Editing a nanobody against Group-specific protein

The starting design was a 124-residue nanobody, modelled with its CDR2 and CDR3 loops against a largely helical face of Group-specific protein. All structures and changes in binding described here were computed, not measured.

Target sequence: MQTVEDYLSFLHTKGFKLSEEAQGFIMFGQGYTGASDGIVNAAIEATIKHQLQFDGSYFVALLERLKEEEITDKKSAKAFMRKLQA

Starting nanobody: QVQLQESGGGLVQAGGSLRLSCTTSGFTFSTSTLSWFRQAPGEEREFVGAIIVRLGLADYADSVKGRFTISRDNAKNTFYLQMNSLKTEDTAVYYCAKKKDPLLPRYNLSNYYWGQGTQVTVSS

Predicted complex (target, then binder):
């Protein structure tokens, strides 16, 4: 299981350095929605791919939609988010 | 039906401050993601910042972080752009906008309903 902290470190090693503001949005979004680390990491990845950068308002909206859809596992979350990209 | 109207633009000296307002109607304000964009002459309209109204959470373009603040007043269906430490490069027509769906790309301008724009001119 990859924690949010581990995933952010991984992104940093790939040259994707998220600002303290972006990290604040991530922590807020996770606490606000109760999303697991897997869901949060999938949402971070989708946000960056969809928006070509980290977009805090999109990220929070995505977590809210996943909660609204009662999606609680990473595989289902990725499938849902893949449909958004289509 | 969706309406957005900016106000508060004007002439201001560099280093000064200005507060823009955007009054809205025709949609549920509290569940919206609302944005400010700006367009300088001969340039494409660019993102300034956005607010998740229900949460009061805002994010900003790098060029304005630390200088601009977005806030809202739910009772008046109005959100604001407080612009501090203004620079001549901030000179532009400022637009408020409503994203048609929060899960649409920020960079596609057709994803928004637009206000009329208000001119901000920063003189040196």
């Amino acid at each position: 299981m990859q924690t949010v902290e581990d995933y952010l470190s991984f992104l940093h090693t790939k040259g994707f350095k998220l600002s303290e503001e972006a990290q604040g949005f991530i922590m807020f979004g996770q606490g606000y929605t109760g999303a697991s680390d897997g869901i949060v990491n999938a949402a971070i990845e989708a946000t960056i791919k969809h928006q070509l950068q980290f977009d805090g308002s999109y990220f929070v909206a995505l977590l809210e939609r996943l909660k609204e859809e009662e999606i609680t596992d990473k595989k289902s979350a990725k499938a849902f988010m893949r449909k958004l990209q289509a | 039906q969706v309406q957005l109207q900016e106000s508060g633009g004007g002439l201001v000296q560099a280093g000064g401050s200005l507060r823009l307002s955007c009054t809205t109607s025709g949609f549920t304000f509290s569940t919206s993601t609302l944005s400010w964009f700006r367009q300088a002459p001969g340039e494409e309209r660019e993102f300034v910042g956005a607010i998740i109204v229900r949460l009061g959470l805002a994010d900003y373009a790098d060029s304005v972080k630390g200088r601009f603040t977005i806030s809202r007043d739910n009772a008046k269906n109005t959100f604001y752009l407080q612009m501090n430490s203004l620079k001549t490069e901030d000179t532009a027509v400022y637009y408020c906008a409503k994203k048609k769906d929060p899960l649409l790309p920020r960079y596609n301008l057709s994803n928004y309903y637009w206000g009329q724009g208000t001119q901000v001119t920063v003189s040196s």

Numbering runs sequentially along each chain, without an antibody scheme. In CDR2, Ile52 rested on target Ser57 and Val60, while Leu55 and Leu57 covered the target's aromatic Phe25, Phe28 and Tyr32. In CDR3, Leu103 lay against target Tyr58, Ala61, Leu62 and Arg65. Binder Arg54, Lys65 and Arg106 formed salt bridges with target Glu64, Glu21 and Asp55, respectively. Each candidate was made by editing the best design so far.

The first candidate carried p.Leu104Gly in CDR3, where leucine only brushed target Gln51 and Tyr58. Relative to the start, it was predicted to be an equivalent binder and was not kept. Glycine grazed the same residues and target His50, and binder Ile52 picked up target Phe25. The leucine side chain apparently contributed little.

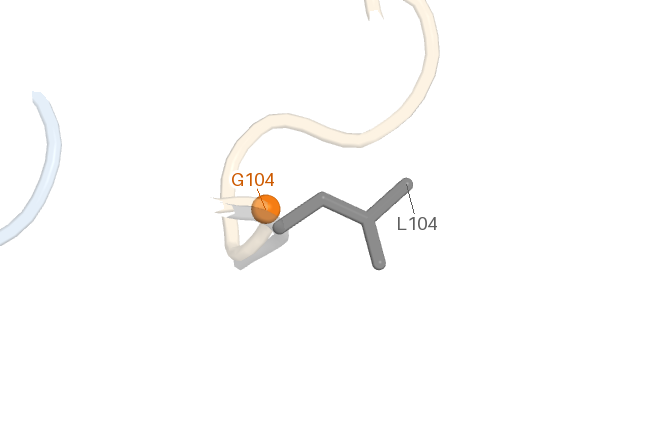
The p.Leu104Gly edit, old side chain gray and new residue orange, with no target residue (blue in other close-ups) near enough to draw. Each close-up shows one of several predicted models, with close polar atoms joined by dashes; the text goes by what most predictions agree on, which may be fewer bonds.

Next, p.Ile52Leu changed the CDR2 residue resting on target Ser57 and Val60. The prediction was a probable wash, so isoleucine stayed. Leucine held only Val60, and binder Lys65 stopped packing against target Glu21, seemingly at little net cost.

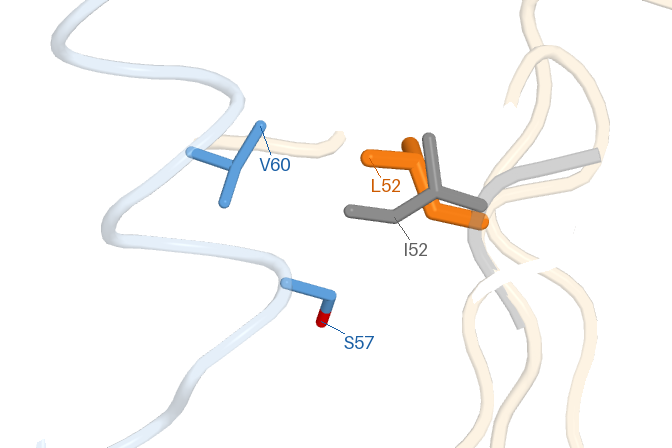
The p.Ile52Leu edit with target Ser57 and Val60.

The edit p.Tyr107Trp enlarged a CDR3 ring that skimmed target His50, Gln51 and Leu52. It produced unaltered predicted binding and was set aside. Tryptophan settled against Gln51, but extra bulk there appeared to offer little.

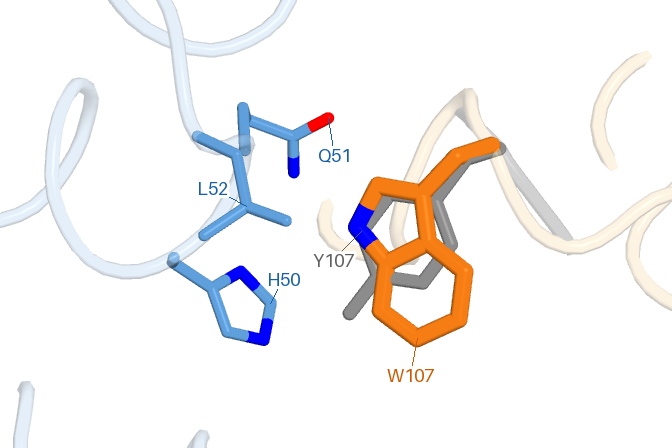
The p.Tyr107Trp edit with target His50, Gln51 and Leu52.

In p.Pro105Gln, the outgoing CDR3 proline had only glancing contact with target Gln51. Given this edit, binding was expected to improve, and the candidate became the best design so far. Glutamine lay against target His50 and hydrogen-bonded to its backbone, while binder Tyr107 gained packing and a hydrogen bond with target Gln53. A long polar side chain probably supplied a bond that proline could not donate.

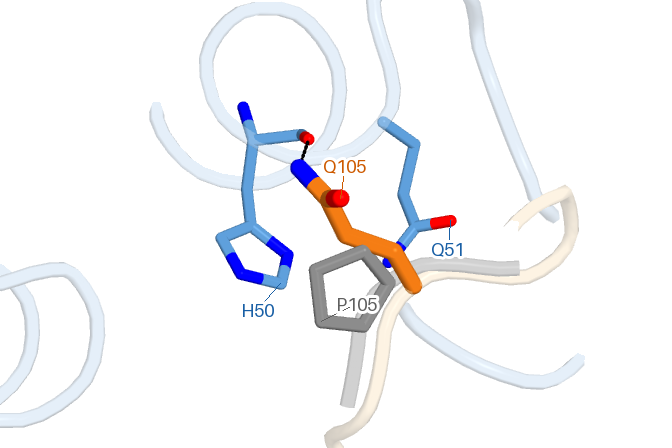
The p.Pro105Gln edit with target His50 and Gln51.

One candidate paired p.Leu103Phe with p.Gln105Asn. Leu103 sat among target Tyr58, Ala61, Leu62, Arg65 and now Leu84, while Gln105 held target His50. This sequence was predicted to bind more loosely and was dropped. Phenylalanine kept the same neighbours and binder Lys99 gained a salt bridge to target Asp55, but asparagine lost the His50 bond. Its shorter reach may have been responsible, though crowding by the ring could not be excluded.

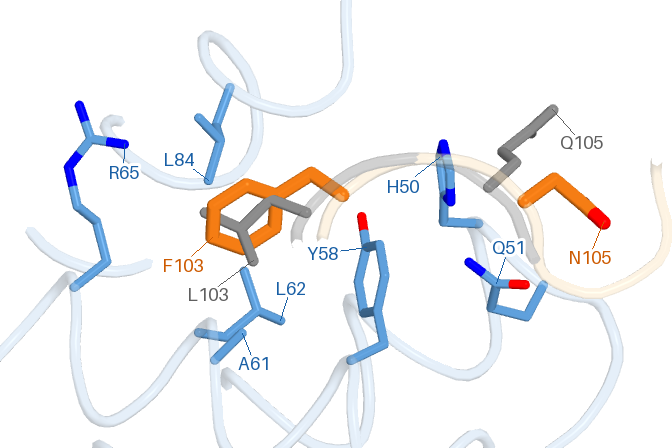
The p.Leu103Phe and p.Gln105Asn edits with target His50, Gln51, Tyr58, Ala61, Leu62, Arg65 and Leu84.

Another combined p.Leu103Glu, in that mostly hydrophobic patch, with p.Arg106Asn, where arginine had the salt bridge to target Asp55 and a backbone hydrogen bond to target Gln51. Predicted affinity decreased sharply, and neither edit was kept. No reliable pose emerged. Burying a charge and removing a salt bridge were both plausible penalties.

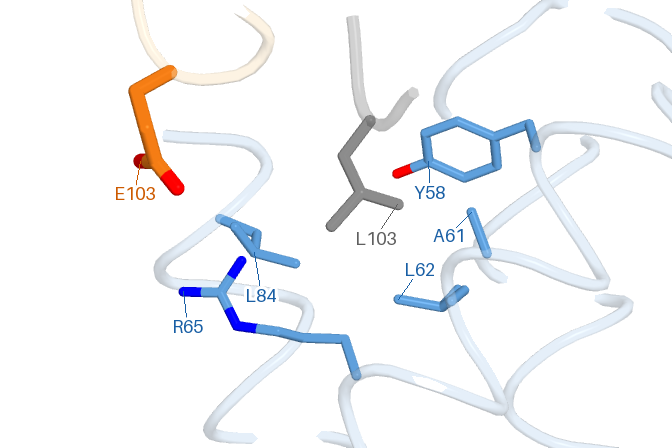
The p.Leu103Glu edit, laid onto the earlier design's pose, with target Tyr58, Ala61, Leu62, Arg65 and Leu84.

The edit p.Gln105Ser shortened the side chain bonded to target His50. Relative to the best design so far, it made a poorer predicted binder, so glutamine remained. Serine merely grazed target Gln51, and binder Leu104 lost its backbone hydrogen bond to that residue. As with asparagine, polarity without reach seemed insufficient.

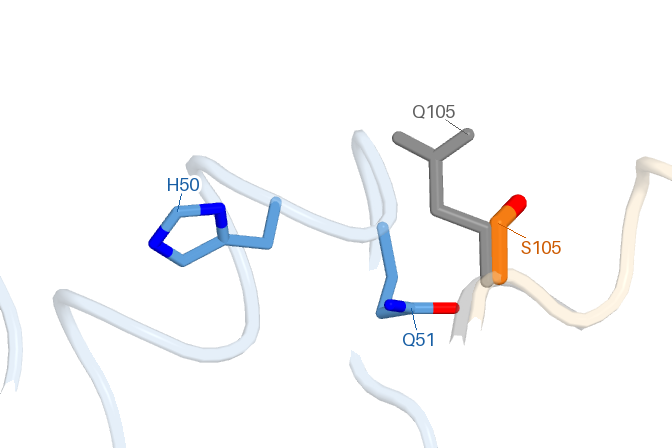
The p.Gln105Ser edit with target His50 and Gln51.

Then p.Leu104Met replaced the leucine whose backbone bonded to target Gln51. The computed verdict was probably no difference, and leucine stayed. Methionine preserved the bond, which made sense for an interaction formed by the main chain.

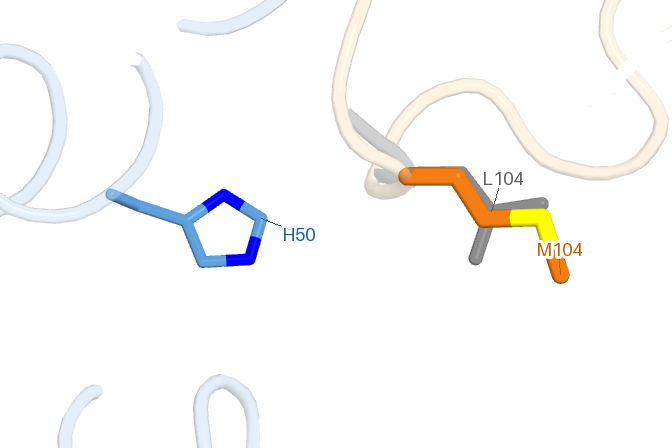
The p.Leu104Met edit with target His50.

In CDR3, p.Pro102Met replaced a proline lightly touching target Tyr58 and Ala61. It produced weaker predicted binding and was discarded. Methionine packed against Ala61, so the contacts did not explain the decline.

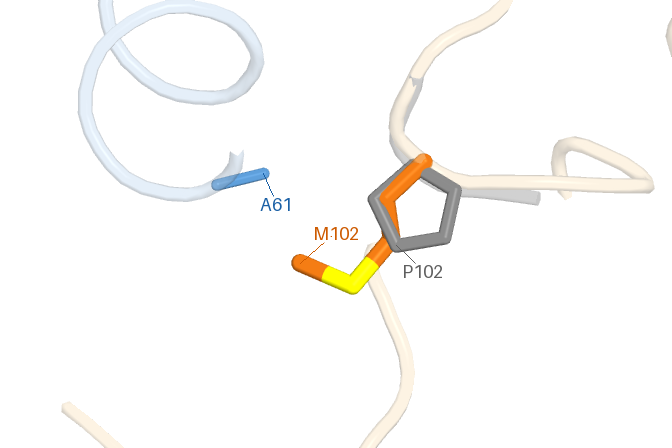
The p.Pro102Met edit with target Ala61.

The next candidate joined p.Arg54Lys to p.Pro102Gln. Arg54 had a hydrogen bond to target Tyr32 and a salt bridge to target Glu64, while Pro102 skimmed target Tyr58 and Ala61. Binding was expected to be unaltered, and the pair was not adopted. Lysine reproduced both interactions, presumably because it too is a positively charged donor, and glutamine leaned on Ala61. Opposing effects could also have cancelled.

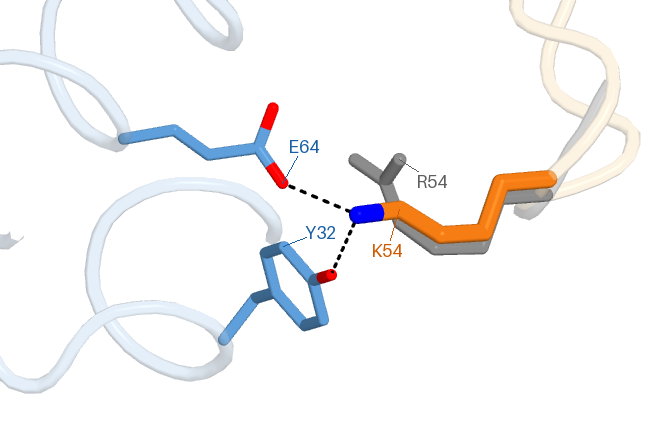
The p.Arg54Lys edit with target Tyr32 and Glu64.

The edits p.Leu55Pro and p.Leu104Gly came together. Leu55 had covered target Phe28 and Tyr32, and Leu104 had its backbone bond to target Gln51. The sequence was predicted to bind more tightly, and both edits were carried forward. Proline retained Phe28, glycine only brushed target Gln51 and Tyr58, and binder Ile52 gained target Phe25. Binder Arg54 lost its salt bridge, and Tyr107 its packing against target Gln53. The loops may have settled into a better fit. Glycine alone had been neutral, but in an earlier design, so neither edit could take the credit.

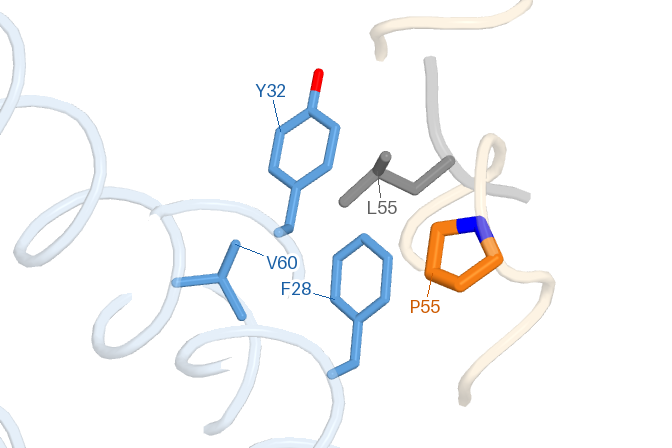
The p.Leu55Pro edit with target Phe28, Tyr32 and Val60.

In CDR1, p.Thr33Ser removed a methyl group from a residue resting on target Ser57. Predicted affinity was maintained, and threonine stayed. Serine hydrogen-bonded to Ser57 instead, perhaps an even trade for the packing.

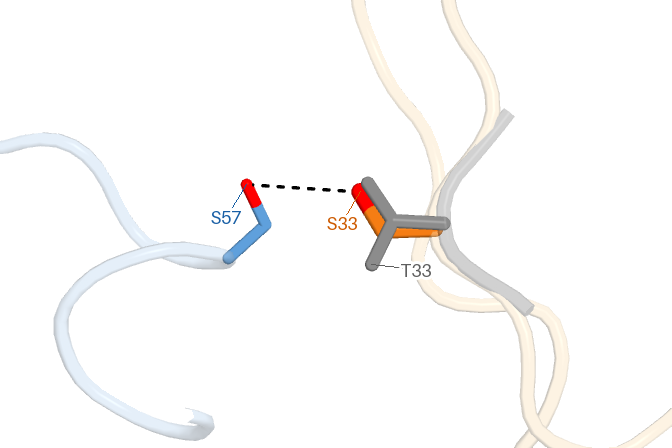
The p.Thr33Ser edit with target Ser57.

The edit p.Gly104Pro replaced the glycine grazing target Gln51 and Tyr58. Against the best design so far, it made a much poorer predicted binder and was rejected. Proline skimmed only Tyr58, and although binder Pro102 gained target Ala61, binder Arg106 lost its backbone bond to Gln51. Since leucine, methionine and glycine were all tolerated, proline's restricted backbone and missing amide hydrogen were the likely trouble.

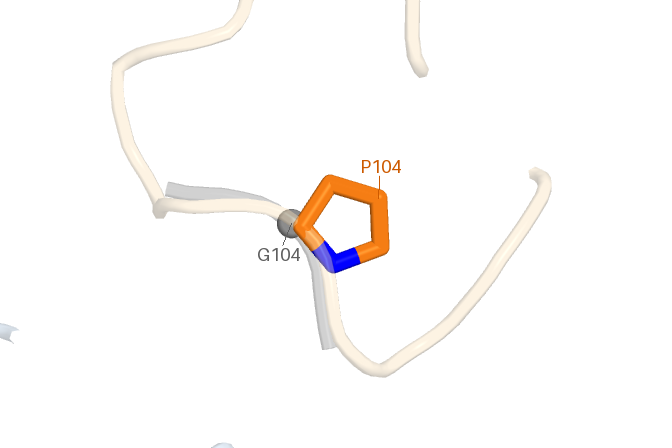
The p.Gly104Pro edit, with no target residue near enough to draw.

In CDR2, p.Leu57Val shortened the side chain lying across target Phe25 and Phe28. The prediction was a probable impairment, so leucine remained. Valine still met both rings and binder Pro55 gained target Tyr32, but binder Ile52 lost Phe25, Arg54 its bond to Tyr32, and Arg106 its packing on target Asp55. The binder may have shifted to bring the shorter residue into contact.

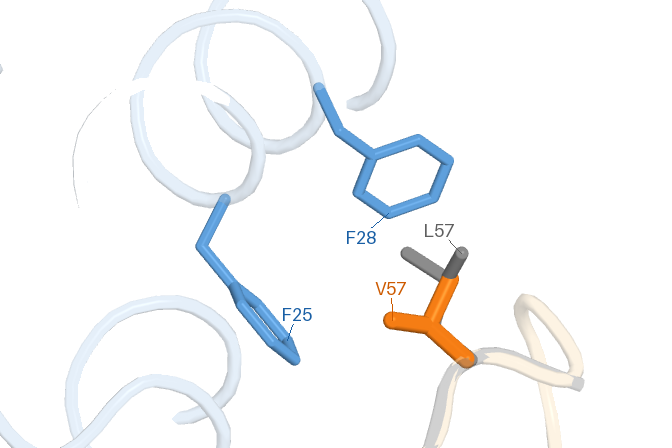
The p.Leu57Val edit, the old binder laid onto the new pose, with target Phe25 and Phe28.

Another candidate combined p.Ile52Tyr with p.Leu103Ala. Ile52 had contacted target Phe25, Ser57 and Val60, and Leu103 the patch around target Tyr58. The pair produced far weaker predicted binding and was dropped. The binder could not be placed with confidence. Tyrosine might have overfilled one site, or alanine underfilled the other.

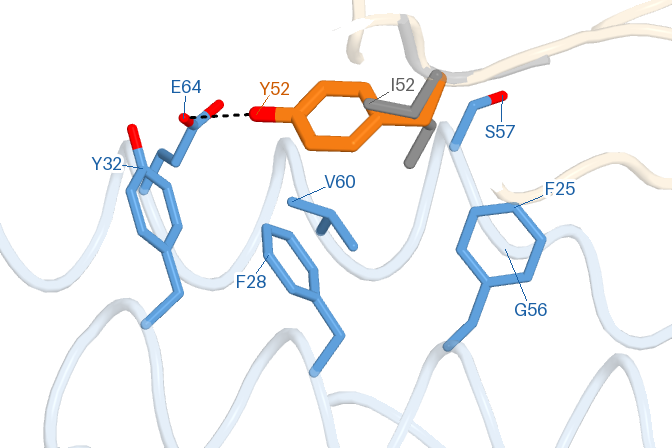
The p.Ile52Tyr edit with target Phe25, Phe28, Tyr32, Gly56, Ser57, Val60 and Glu64.

Then p.Ile52Leu was tried again, with isoleucine now touching target Phe25, Ser57 and Val60. Binding was expected to improve, making this the best design so far. Leucine kept those partners and added target Phe28. Because the same edit had been neutral at the start, the intervening edits probably positioned its differently branched side chain to reach the rings.

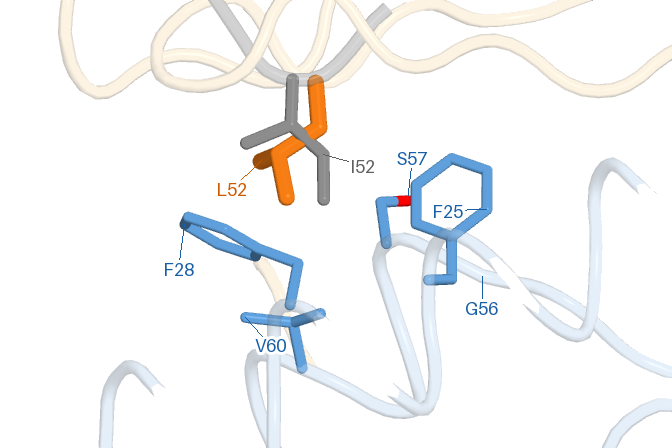
The p.Ile52Leu edit with target Phe25, Phe28, Gly56, Ser57 and Val60.

The edits p.Thr33Gln and p.Leu103Gly changed the threonine on target Ser57 and the leucine in the patch around target Tyr58. This sequence was predicted to bind far more loosely and was not kept. It gave no trustworthy pose. Losing leucine's hydrophobic surface was a likely cause, though glutamine may have contributed.

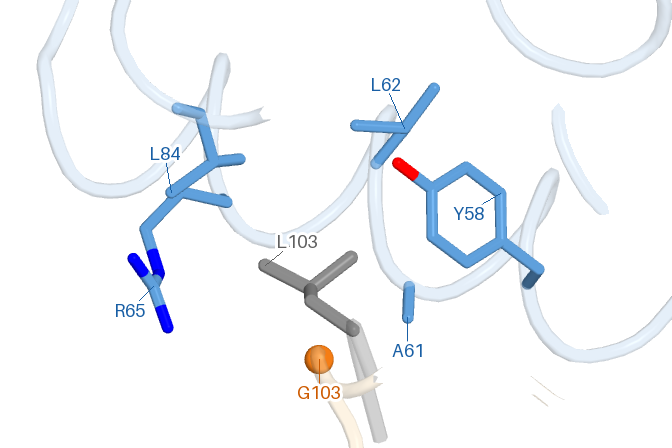
The p.Leu103Gly edit, laid onto the earlier design's pose, with target Tyr58, Ala61, Leu62, Arg65 and Leu84.

The best design overall carried p.Ile52Leu, p.Leu55Pro, p.Leu104Gly and p.Pro105Gln. It was predicted to bind far better than the start, with a confidently modelled interface.

Final nanobody: QVQLQESGGGLVQAGGSLRLSCTTSGFTFSTSTLSWFRQAPGEEREFVGAILVRPGLADYADSVKGRFTISRDNAKNTFYLQMNSLKTEDTAVYYCAKKKDPLGQRYNLSNYYWGQGTQVTVSS

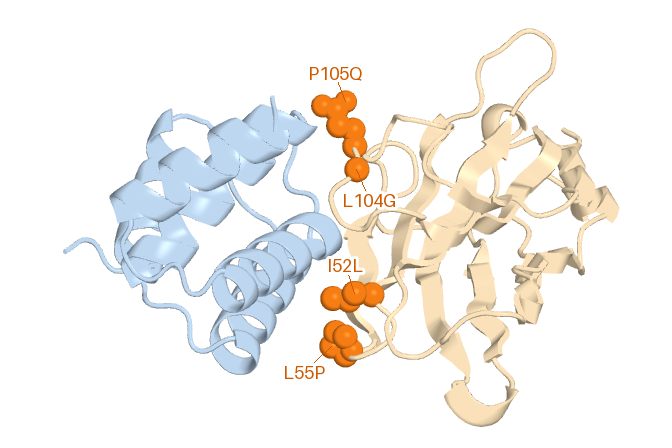
The whole final complex, target pale blue and binder pale orange, with side chains that differ from the start as orange spheres.

The predictions favored two hydrophobic contact regions. Binder Leu52 and Leu57 covered target Phe25 and Phe28, with Pro55 alongside, while binder Leu103 filled the patch of target Tyr58, Ala61, Leu62, Arg65 and Leu84. They also favored a long polar side chain at binder position 105, with glutamine reaching the backbone of target His50. The best design retained a positive charge, binder Arg106, opposite target Asp55.

The predictions argued against valine at binder position 57, methionine at 102, proline at 104 and short polar residues at 105. Binder Leu103 looked best left alone: every candidate replacing it fared worse, although each also carried a second edit.